# Replacing residues in an antibody Fv against a ThiamineS protein

The target is the ThiamineS protein from Methanosalsum: MSKKINLKLLMGNKSEKKMDVDDECTYEELLNILDINPETVLVLNNGQAVPLDEIIDSGDLTILKIVSGG

The starting Fv, with each chain numbered sequentially (H: marks heavy chain residues, L: light, and target residues have no prefix): VH: QVQLVQSGGEVKKPGASVKVSCKASGYISTLPSLSWVRQAPGQGLEWMGWINSRRDITKYAQKVQGRVSMTIDTHTSTANMELRSLRSDDTAVYYCAKMSFVYSEDLGVTGSGVWGQGTTVTVSS VL: DVVMTQSPLSLPVTLGQPASISCRSSQSLLDSDGKASRSWFQQRPGQSPRRLIYKVSKRISGVPDRFSGSGSGTDFTLKISRVEAEDVGVYYCMQDLQGSPTFGGGTKVEIK

Predicted complex (target, then binder):
């Protein structure tokens, strides 16, 4: 089984893509598949922060780069 | 990278119970979910069940419903599958597996499927 | 449970020649989008299984392009366009759309 998501990447450059993710995929696993260090980003599902070990729900997913310092 | 390492093989008598453990490493967060699959000698693969500890959900194959319990200790990232009231036809290699795949037009199908090495359980009198 | 029937059970193949493995489900396997949910797995001798094909025809990254999947409804096929020595092993189809996931009985591919 799979779920559909709209993925928005806000990590310097903006990009947006539609993806299918399998039913057991977690947010951390998606980040690993995308070669994104989970410690460097915040993940939002439908505007709400999600735990990395949660199974991905369908919807609008945003990955934001965490900016420190400045 | 994620790795799944299973406990060692066991020999059991009919009517006994067995607990197979599966320890995950390589996650920053805890292991939230896991599947179990077994393979009897010279036979094909048989799905046994799945657990999601975050959502407190388990699903078991009908053939083992009532005899199996699956848990994940999220603190240690260690899963356990216990099969009770063992029969000779429970003799098999038991695998834990975590499979995560995505598809998009530009990436194709990309995944991080991981299987444990397998645990042989032998049930004999 | 959905029964998955594979044929053949044993498939001796000459190196460099094509191979074809069939899988038939006891029920039509289409999700709400009308798309099939079938996977193909390979188990090399002495190894844990690995997934080759996702959602009927989608090859997992790193799987050689000589592997292809097709089919719809109840009939599904895995093809190897040119069999290589490393392709020896047992191949399983699987459904995970209806009820508990179920596997086919397996097809043993050997070099003759």
């Amino acid at each position: 089984m799979s779920k559909k998501i709209n993925l928005k990447l806000l990590m310097g450059n903006k990009s947006e893509k539609k993806m299918d993710v399998d039913d057991e995929c977690t947010y951390e696993e998606l980040l690993n598949i995308l070669d994104i260090n989970p410690e460097t980003v915040l993940v939002l599902n439908n505007g709400q922060a999600v735990p990395l070990d949660e199974i991905i729900d369908s919807g609008d997913l945003t990955i934001l780069k965490i900016v420190s310092g400045g | 990278q994620v790795q799944l390492v299973q406990s060692g093989g066991e020999v059991k008598k009919p009517g006994a119970s067995v607990k197979v453990s599966c320890k995950a490493s390589g996650y920053i967060s805890t292991l939230p979910s896991l599947s179990w699959v077994r393979q009897a000698p010279g036979q094909g693969l048989e799905w046994m069940g799945w657990i999601n500890s975050r959502r407190d959900i388990t699903k078991y194959a009908q053939k083992v419903q009532g005899r199996v319990s699956m848990t994940i200790d999220t603190h240690t990232s260690t899963a356990n599958m216990e099969l009770r009231s063992l029969r000779s036809d429970d003799t098999a290699v038991y695998y834990c597996a975590k499979m995560s795949f995505v598809y998009s037009e530009d990436l194709g199908v990309t995944g991080s499927g991981v299987w444990g090495q397998g645990t042989t359980v032998t049930v004999s009198s | 449970d959905v029964v998955m029937t594979q044929s053949p059970l044993s498939l001796p193949v000459t190196l460099g020649q094509p191979a074809s493995i069939s899988c038939r489900s006891s029920q039509s396997l289409l999700d709400s989008d009308g798309k099939a949910s079938r996977s193909w797995f390979q188990q090399r001798p002495g190894q844990s299984p690995r997934r080759l094909i996702y959602k009927v025809s989608k090859r997992i990254s790193g799987v050689p392009d000589r592997f292809s999947g097709s089919g719809s409804g109840t009939d599904f096929t895995l093809k190897i366009s040119r069999v290589e020595a490393e392709d020896v092993g047992v191949y399983y189809c699987m459904q995970d759309l209806q009820g508990s996931p179920t596997f086919g009985g397996g097809t043993k591919v050997e070099i003759k």

All structures and outcomes here are computed, and none has been confirmed by experiment.

## Methionine in place of H:Phe101

Computed for methionine in place of H:Phe101: weaker binding than the starting design, which remains the current lead. The backbone of this CDR-H3 phenylalanine hydrogen bonds to that of target Asp22, whereas the variant has no reliable bound structure. Methionine offers the same backbone atoms, so the ring may help by shaping the loop.

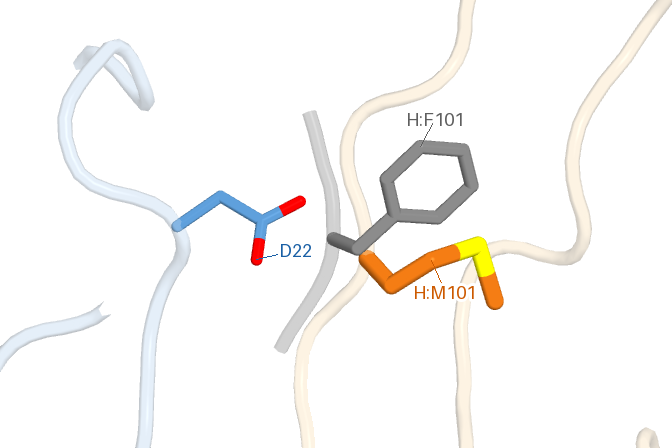
Methionine (orange) in place of H:Phe101 (gray), with target Asp22 (blue). These views use one predicted model apiece and draw its polar contacts as dashes; some don't hold up in repeat predictions, and the text doesn't count them.

## Isoleucine in place of H:Ser100

With isoleucine in place of H:Ser100, predicted affinity rises, and this variant becomes the current lead. In CDR-H3, serine's hydrogen bond to target Glu29 gives way to packing against Glu24 and Cys25. H:Arg54 also gains contact with Ile55, and H:Arg55 with Glu24. The added packing seems to outweigh the losses, which include hydrogen bonds from H:Thr30 to Asp53 and L:Lys55 to Ser2.

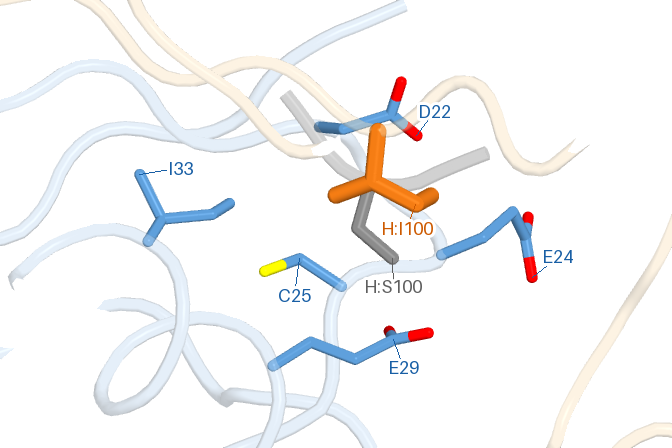
Isoleucine in place of H:Ser100, with target Glu24, Cys25 and Glu29.

## Isoleucine in place of L:Pro101

The variant with isoleucine in place of L:Pro101 is predicted to associate about as readily as the current lead, and is not kept. Neither residue at this CDR-L3 position makes lasting contact with the target, which probably explains the tolerance.

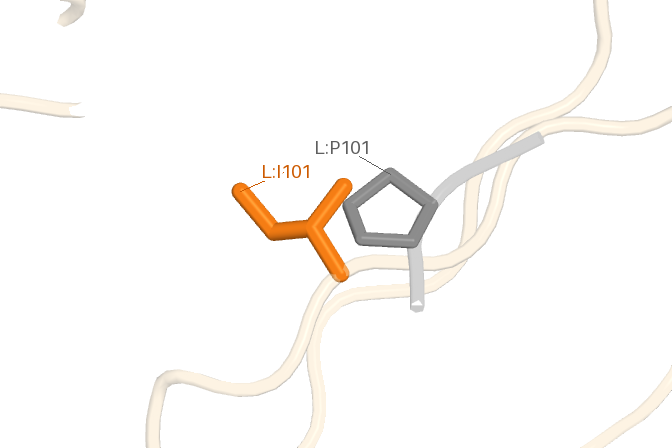
Isoleucine in place of L:Pro101, with no target residue near enough to draw.

## Threonine, glutamine, tyrosine and leucine at H:28, H:32, H:55 and H:103

Computed for threonine in place of H:Ile28, glutamine of H:Pro32, tyrosine of H:Arg55 and leucine of H:Tyr103: much weaker binding. In the current lead, H:Ile28 rests against target Pro38 and Glu39, H:Pro32 against Thr26 and Glu29, and H:Tyr103 against Asp20. H:Arg55 forms a salt bridge with Glu24, which tyrosine cannot do. The variant cannot be placed reliably, and no single replacement can be blamed.

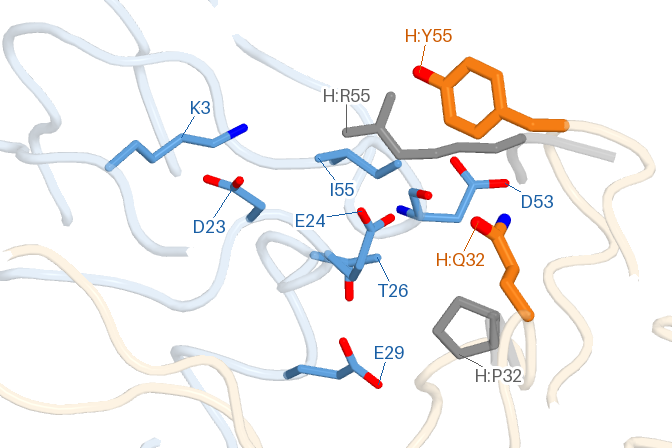
Tyrosine in place of H:Arg55 and glutamine in place of H:Pro32, overlaid on the current lead's pose, with target Glu24, Thr26 and Glu29.

## Glutamine in place of H:Ser104

With glutamine in place of H:Ser104, predicted affinity falls sharply. The small CDR-H3 serine lies against target Met19, and glutamine yields no dependable complex. The longer side chain may not fit there.

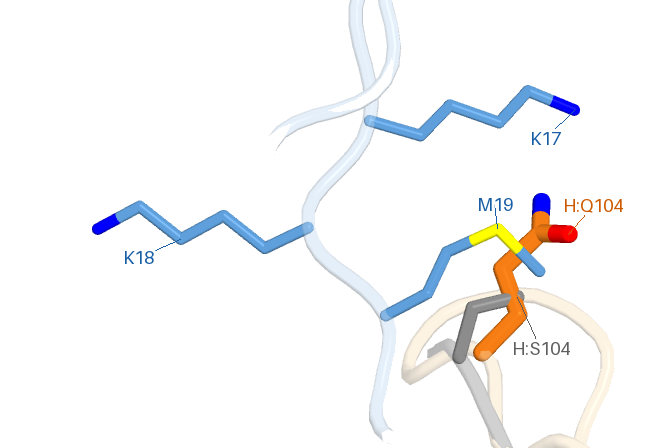
Glutamine in place of H:Ser104, with target Lys17, Lys18 and Met19.

## Valine in place of H:Thr110

The variant with valine in place of H:Thr110 is expected to bind about as readily as the current lead, so threonine stays. Threonine only grazes target Ile33 from CDR-H3, while valine, similar in shape but nonpolar, settles against it. H:Leu107 also reaches Lys17, yet the added contact brings no clear benefit.

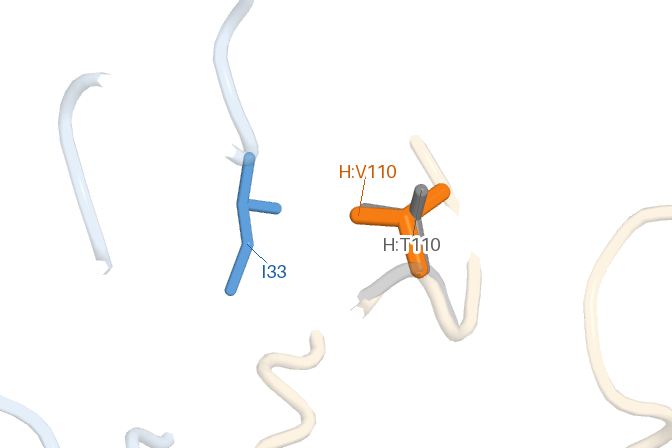
Valine in place of H:Thr110, with target Ile33.

## Lysine, glutamine, phenylalanine and serine at H:55, H:98, H:103 and H:111

Computed for lysine in place of H:Arg55, glutamine of H:Lys98, phenylalanine of H:Tyr103 and serine of H:Gly111: far weaker binding, with no trustworthy pose. Lysine keeps the charge near target Glu24, and phenylalanine keeps the ring near Asp20. Glutamine, however, cannot form the salt bridge from H:Lys98 to Glu29, and serine adds bulk near Ile33. Either could matter, but neither is tested alone.

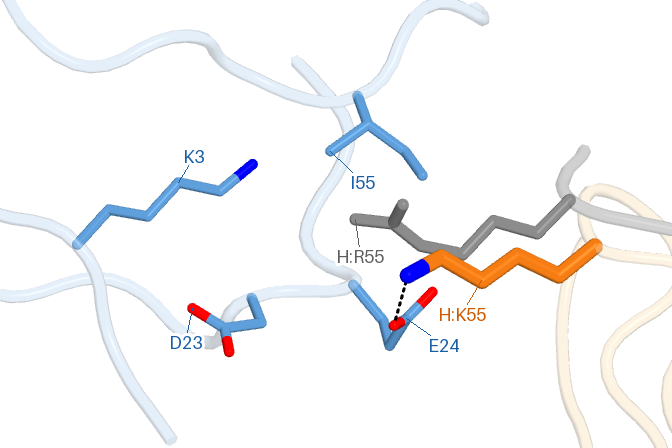
Lysine in place of H:Arg55, with target Lys3, Glu24 and Ile55.

## Glutamate in place of H:Arg54

With glutamate in place of H:Arg54, predicted affinity holds roughly steady, and the current lead stands. The CDR-H2 arginine hydrogen bonds to the backbone of target Asp53 and touches Ile55. Glutamate keeps the Ile55 contact but brings a like charge near Asp53. Tolerance of this reversal suggests that charge matters little here.

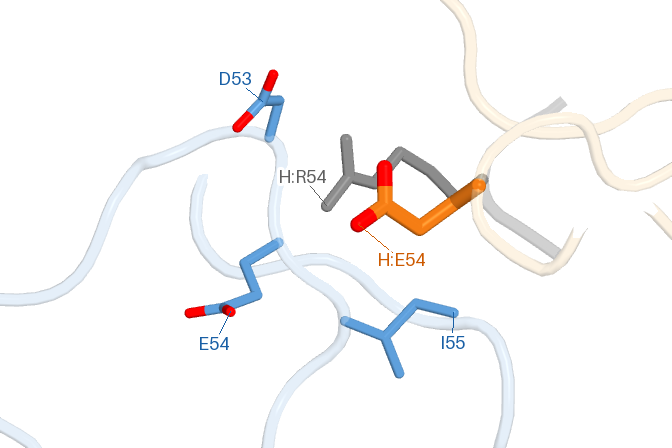
Glutamate in place of H:Arg54, with target Asp53, Glu54 and Ile55.

## Asparagine, lysine, asparagine and tryptophan at H:28, H:99, H:103 and H:104

The variant with asparagine in place of H:Ile28, lysine of H:Met99, asparagine of H:Tyr103 and tryptophan of H:Ser104 is predicted to associate far less readily than the current lead. Its position on the target is uncertain. It gives up side chains that lie against target Pro38 and Asp20 and puts a bulky ring beside Met19. Crowding would agree with the glutamine result at H:104, though the causes cannot be separated.

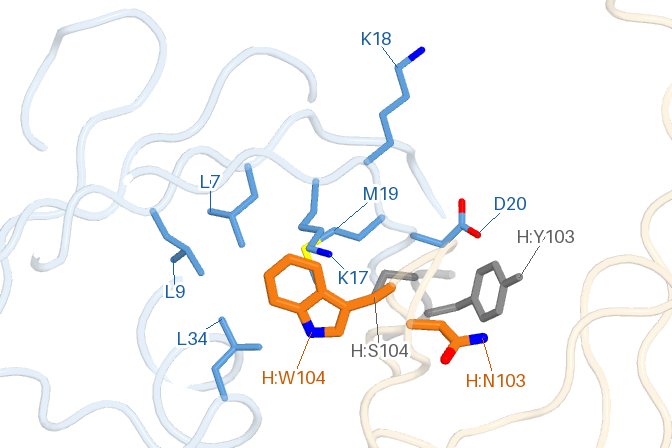
Tryptophan in place of H:Ser104 and asparagine in place of H:Tyr103, with target Lys17, Met19 and Asp20.

## Glutamine, lysine and aspartates at H:32, H:55, H:99 and L:37

Computed for glutamine in place of H:Pro32, lysine of H:Arg55, and aspartate of both H:Met99 and L:Ser37: tighter binding. All four replacements pass into the current lead.

In CDR-H1, proline's packing against target Thr26 and Glu29 is exchanged for a glutamine hydrogen bond to Asp53. H:Lys55 loses arginine's salt bridge to Glu24, but also its closeness to the like charge of Lys3. H:Asp99 only brushes Asp22, as methionine does, and position L:37 still makes no stable contact. Elsewhere, L:Asp33 gains a salt bridge to Lys4 and L:Lys55 regains its bond to Ser2. No one replacement can take the credit, and the glutamine and lysine each also occur in a variant already rejected.

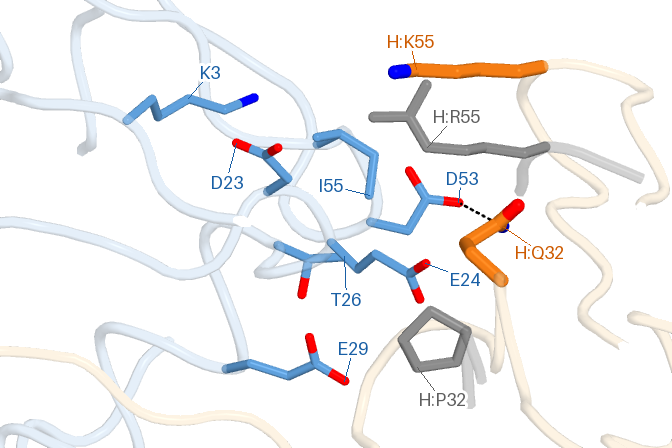
Lysine in place of H:Arg55 and glutamine in place of H:Pro32, with target Lys3, Glu24, Thr26 and Asp53.

## Phenylalanine in place of H:Asn52

With phenylalanine in place of H:Asn52, predicted affinity drops steeply. The CDR-H2 asparagine makes only glancing contact with target Ile55, and the variant has no convincing pose. So slight a contact does not explain the loss, although the ring may crowd the loop.

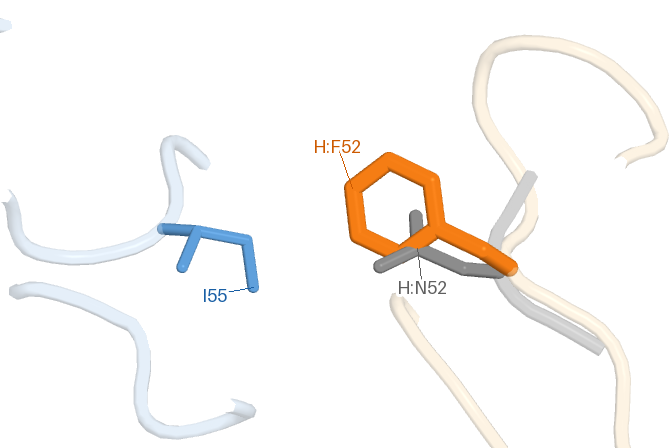
Phenylalanine in place of H:Asn52, overlaid on the current lead's pose, with target Ile55.

## Methionine in place of H:Tyr103

The variant with methionine in place of H:Tyr103 is modelled to bind less readily than the current lead. Methionine preserves the backbone hydrogen bond and packing with target Asp20. The losses appear in CDR-H1, where H:Tyr27 stops packing against Glu29 and H:Ile28 loses its bond to Glu28 and its contact with Pro38. The ring at H:103 may therefore help orient the whole Fv.

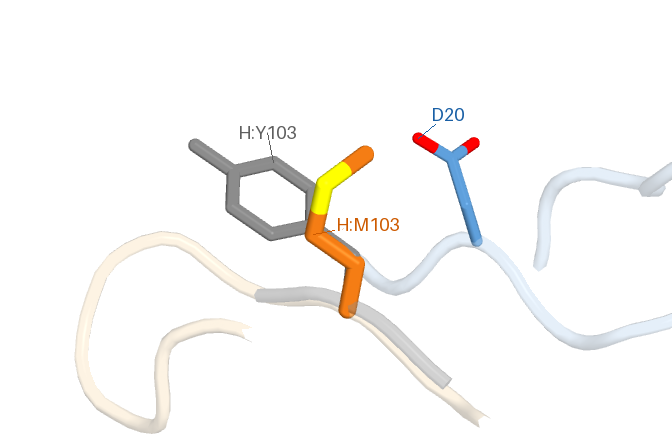
Methionine in place of H:Tyr103, with target Asp20.

## Isoleucine in place of H:Phe101

Computed for isoleucine in place of H:Phe101: weaker binding. The backbone bond to target Asp22 survives and H:Ile100 gains contact with Ile33, so the contacts do not explain the result. Together with the methionine variant here, it suggests that hydrophobicity alone cannot stand in for the ring.

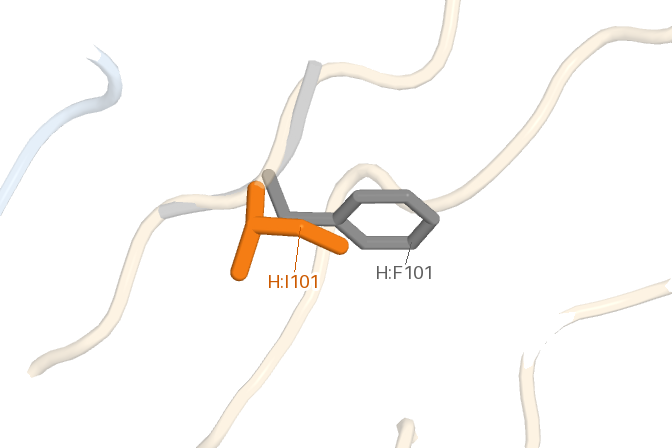
Isoleucine in place of H:Phe101, with no target residue near enough to draw.

## Asparagine, threonine, alanine and leucine at H:27, H:29, H:100 and L:96

With asparagine in place of H:Tyr27, threonine of H:Ser29, alanine of H:Ile100 and leucine of L:Asp96, predicted affinity falls greatly, and no reliable complex emerges. In the current lead, H:Tyr27 and H:Ser29 hydrogen bond to target Glu29 and Glu28 respectively, while L:Asp96 skims Met1. Alanine is probably too short to reproduce isoleucine's packing against Asp22 and Cys25, but its share of the loss is unknown.

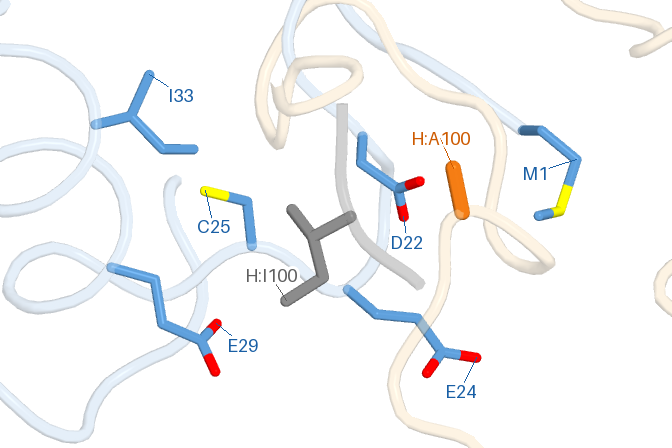
Alanine in place of H:Ile100, overlaid on the current lead's pose, with target Asp22, Glu24 and Cys25.

## Glycine in place of H:Ser104

The variant with glycine in place of H:Ser104 is predicted to associate much less readily than the current lead, and lacks a well-defined pose. Glycine removes the side chain that meets target Met19 and may loosen the loop. Since glutamine also fares badly, the position seems to need a side chain, but a compact one.

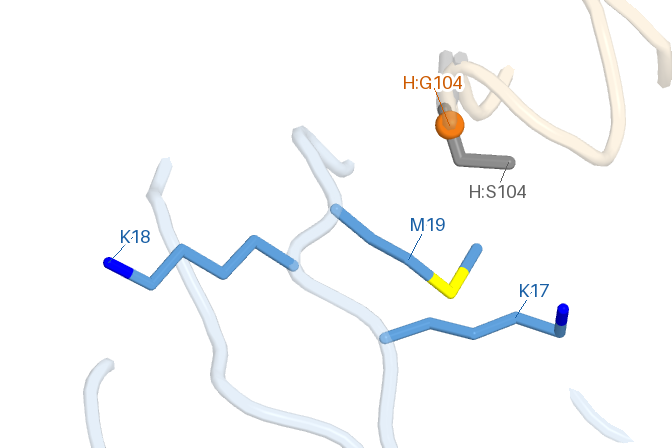
Glycine in place of H:Ser104, with target Lys17, Lys18 and Met19.

## Asparagine, tyrosine, threonine and glutamate at H:27, H:54, H:104 and H:111

Computed for asparagine in place of H:Tyr27, tyrosine of H:Arg54, threonine of H:Ser104 and glutamate of H:Gly111: much weaker binding, with the pose left in doubt. In the current lead, these positions respectively hydrogen bond to target Glu29, form a salt bridge with Asp53, touch Met19 and graze Ile33. Branching at H:104 or a charge beside nonpolar Ile33 could be costly, but neither effect is isolated.

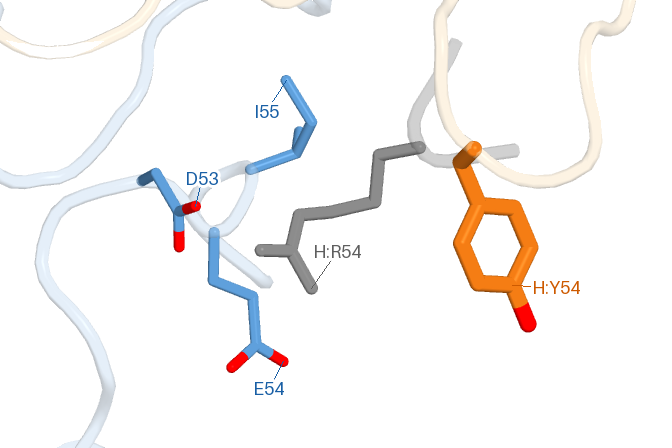
Tyrosine in place of H:Arg54, overlaid on the current lead's pose, with target Asp53, Glu54 and Ile55.

## Arginine, aspartate, threonine and glutamate at H:27, H:104, H:106 and L:33

With arginine in place of H:Tyr27, aspartate of H:Ser104, threonine of H:Asp106 and glutamate of L:Asp33, predicted affinity falls. The compact H:Asp104 keeps the contact with target Met19 and takes over the Lys17 salt bridge from H:106. However, H:Arg27 loses tyrosine's bond to Glu29, L:Glu33 scarcely reaches Lys4, and H:Ile28 loses its hold on Glu28 and Pro38. These losses together may account for the decline.

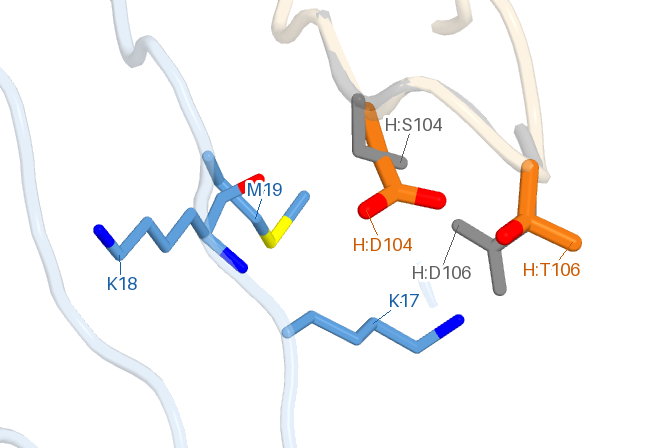
Aspartate in place of H:Ser104 and threonine in place of H:Asp106, with target Lys17, Lys18 and Met19.

## Histidine, asparagine, glycine and tryptophan at H:30, H:101, H:103 and L:96

The variant with histidine in place of H:Thr30, asparagine of H:Phe101, glycine of H:Tyr103 and tryptophan of L:Asp96 is expected to bind far less readily than the current lead. Backbone bonds to target Asp20 and Asp22 persist. Gone are tyrosine's packing against Asp20, the bond H:Thr30 makes to Asp53 in the current lead, and the salt bridge from L:Asp33 to Lys4. Removing the two CDR-H3 rings probably contributes, given the single replacements there.

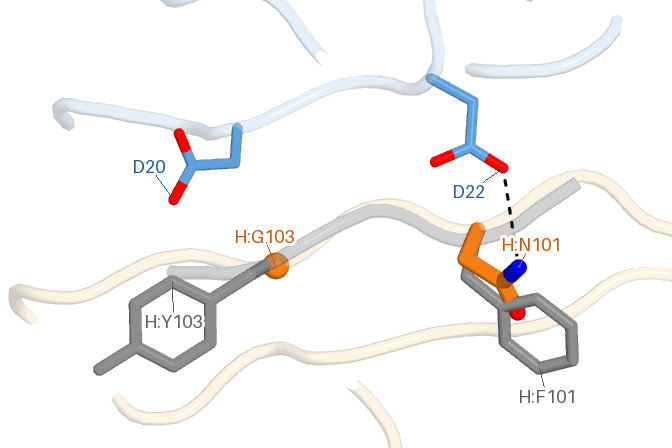
Glycine in place of H:Tyr103 and asparagine in place of H:Phe101, with target Asp20 and Asp22.

## The final design and what the predictions favor

The best design overall carries H:Ile100, H:Gln32, H:Lys55, H:Asp99 and L:Asp37. It is predicted to bind far better than the starting Fv, with moderate confidence in the modelled interface.

Its sequence: VH: QVQLVQSGGEVKKPGASVKVSCKASGYISTLQSLSWVRQAPGQGLEWMGWINSRKDITKYAQKVQGRVSMTIDTHTSTANMELRSLRSDDTAVYYCAKDIFVYSEDLGVTGSGVWGQGTTVTVSS VL: DVVMTQSPLSLPVTLGQPASISCRSSQSLLDSDGKADRSWFQQRPGQSPRRLIYKVSKRISGVPDRFSGSGSGTDFTLKISRVEAEDVGVYYCMQDLQGSPTFGGGTKVEIK

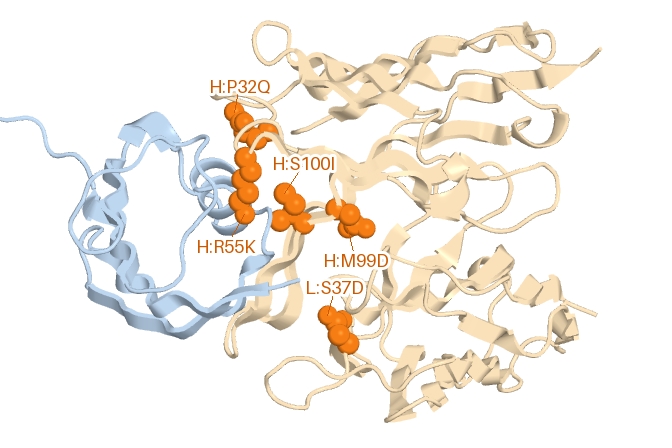
The whole final complex, with the target pale blue, the binder pale orange and side chains that differ from the start as orange spheres.

The predictions favor a CDR-H3 whose backbone pairs with target Asp20 and Asp22, with aromatic rings at H:101 and H:103 and a small serine at H:104. Nonpolar packing comes from H:Ile100 against Cys25 and H:Val102 against Met19, Val21 and Ile33.

Around this loop, the favored design meets the target's acidic surface with hydrogen bond donors and positive charge: H:Tyr27 and H:Lys98 at Glu29, H:Ser29 at Glu28, and H:Thr30 and H:Gln32 at Asp53. H:Asp106 and L:Asp33 pair with Lys17 and Lys4, though none of these polar residues is tested alone.

The predictions tolerate glutamate at H:54, valine at H:110 and isoleucine at L:101 without rewarding them. They argue against losing either CDR-H3 ring, putting glycine or a long side chain at H:104, and placing a bulky ring at H:52.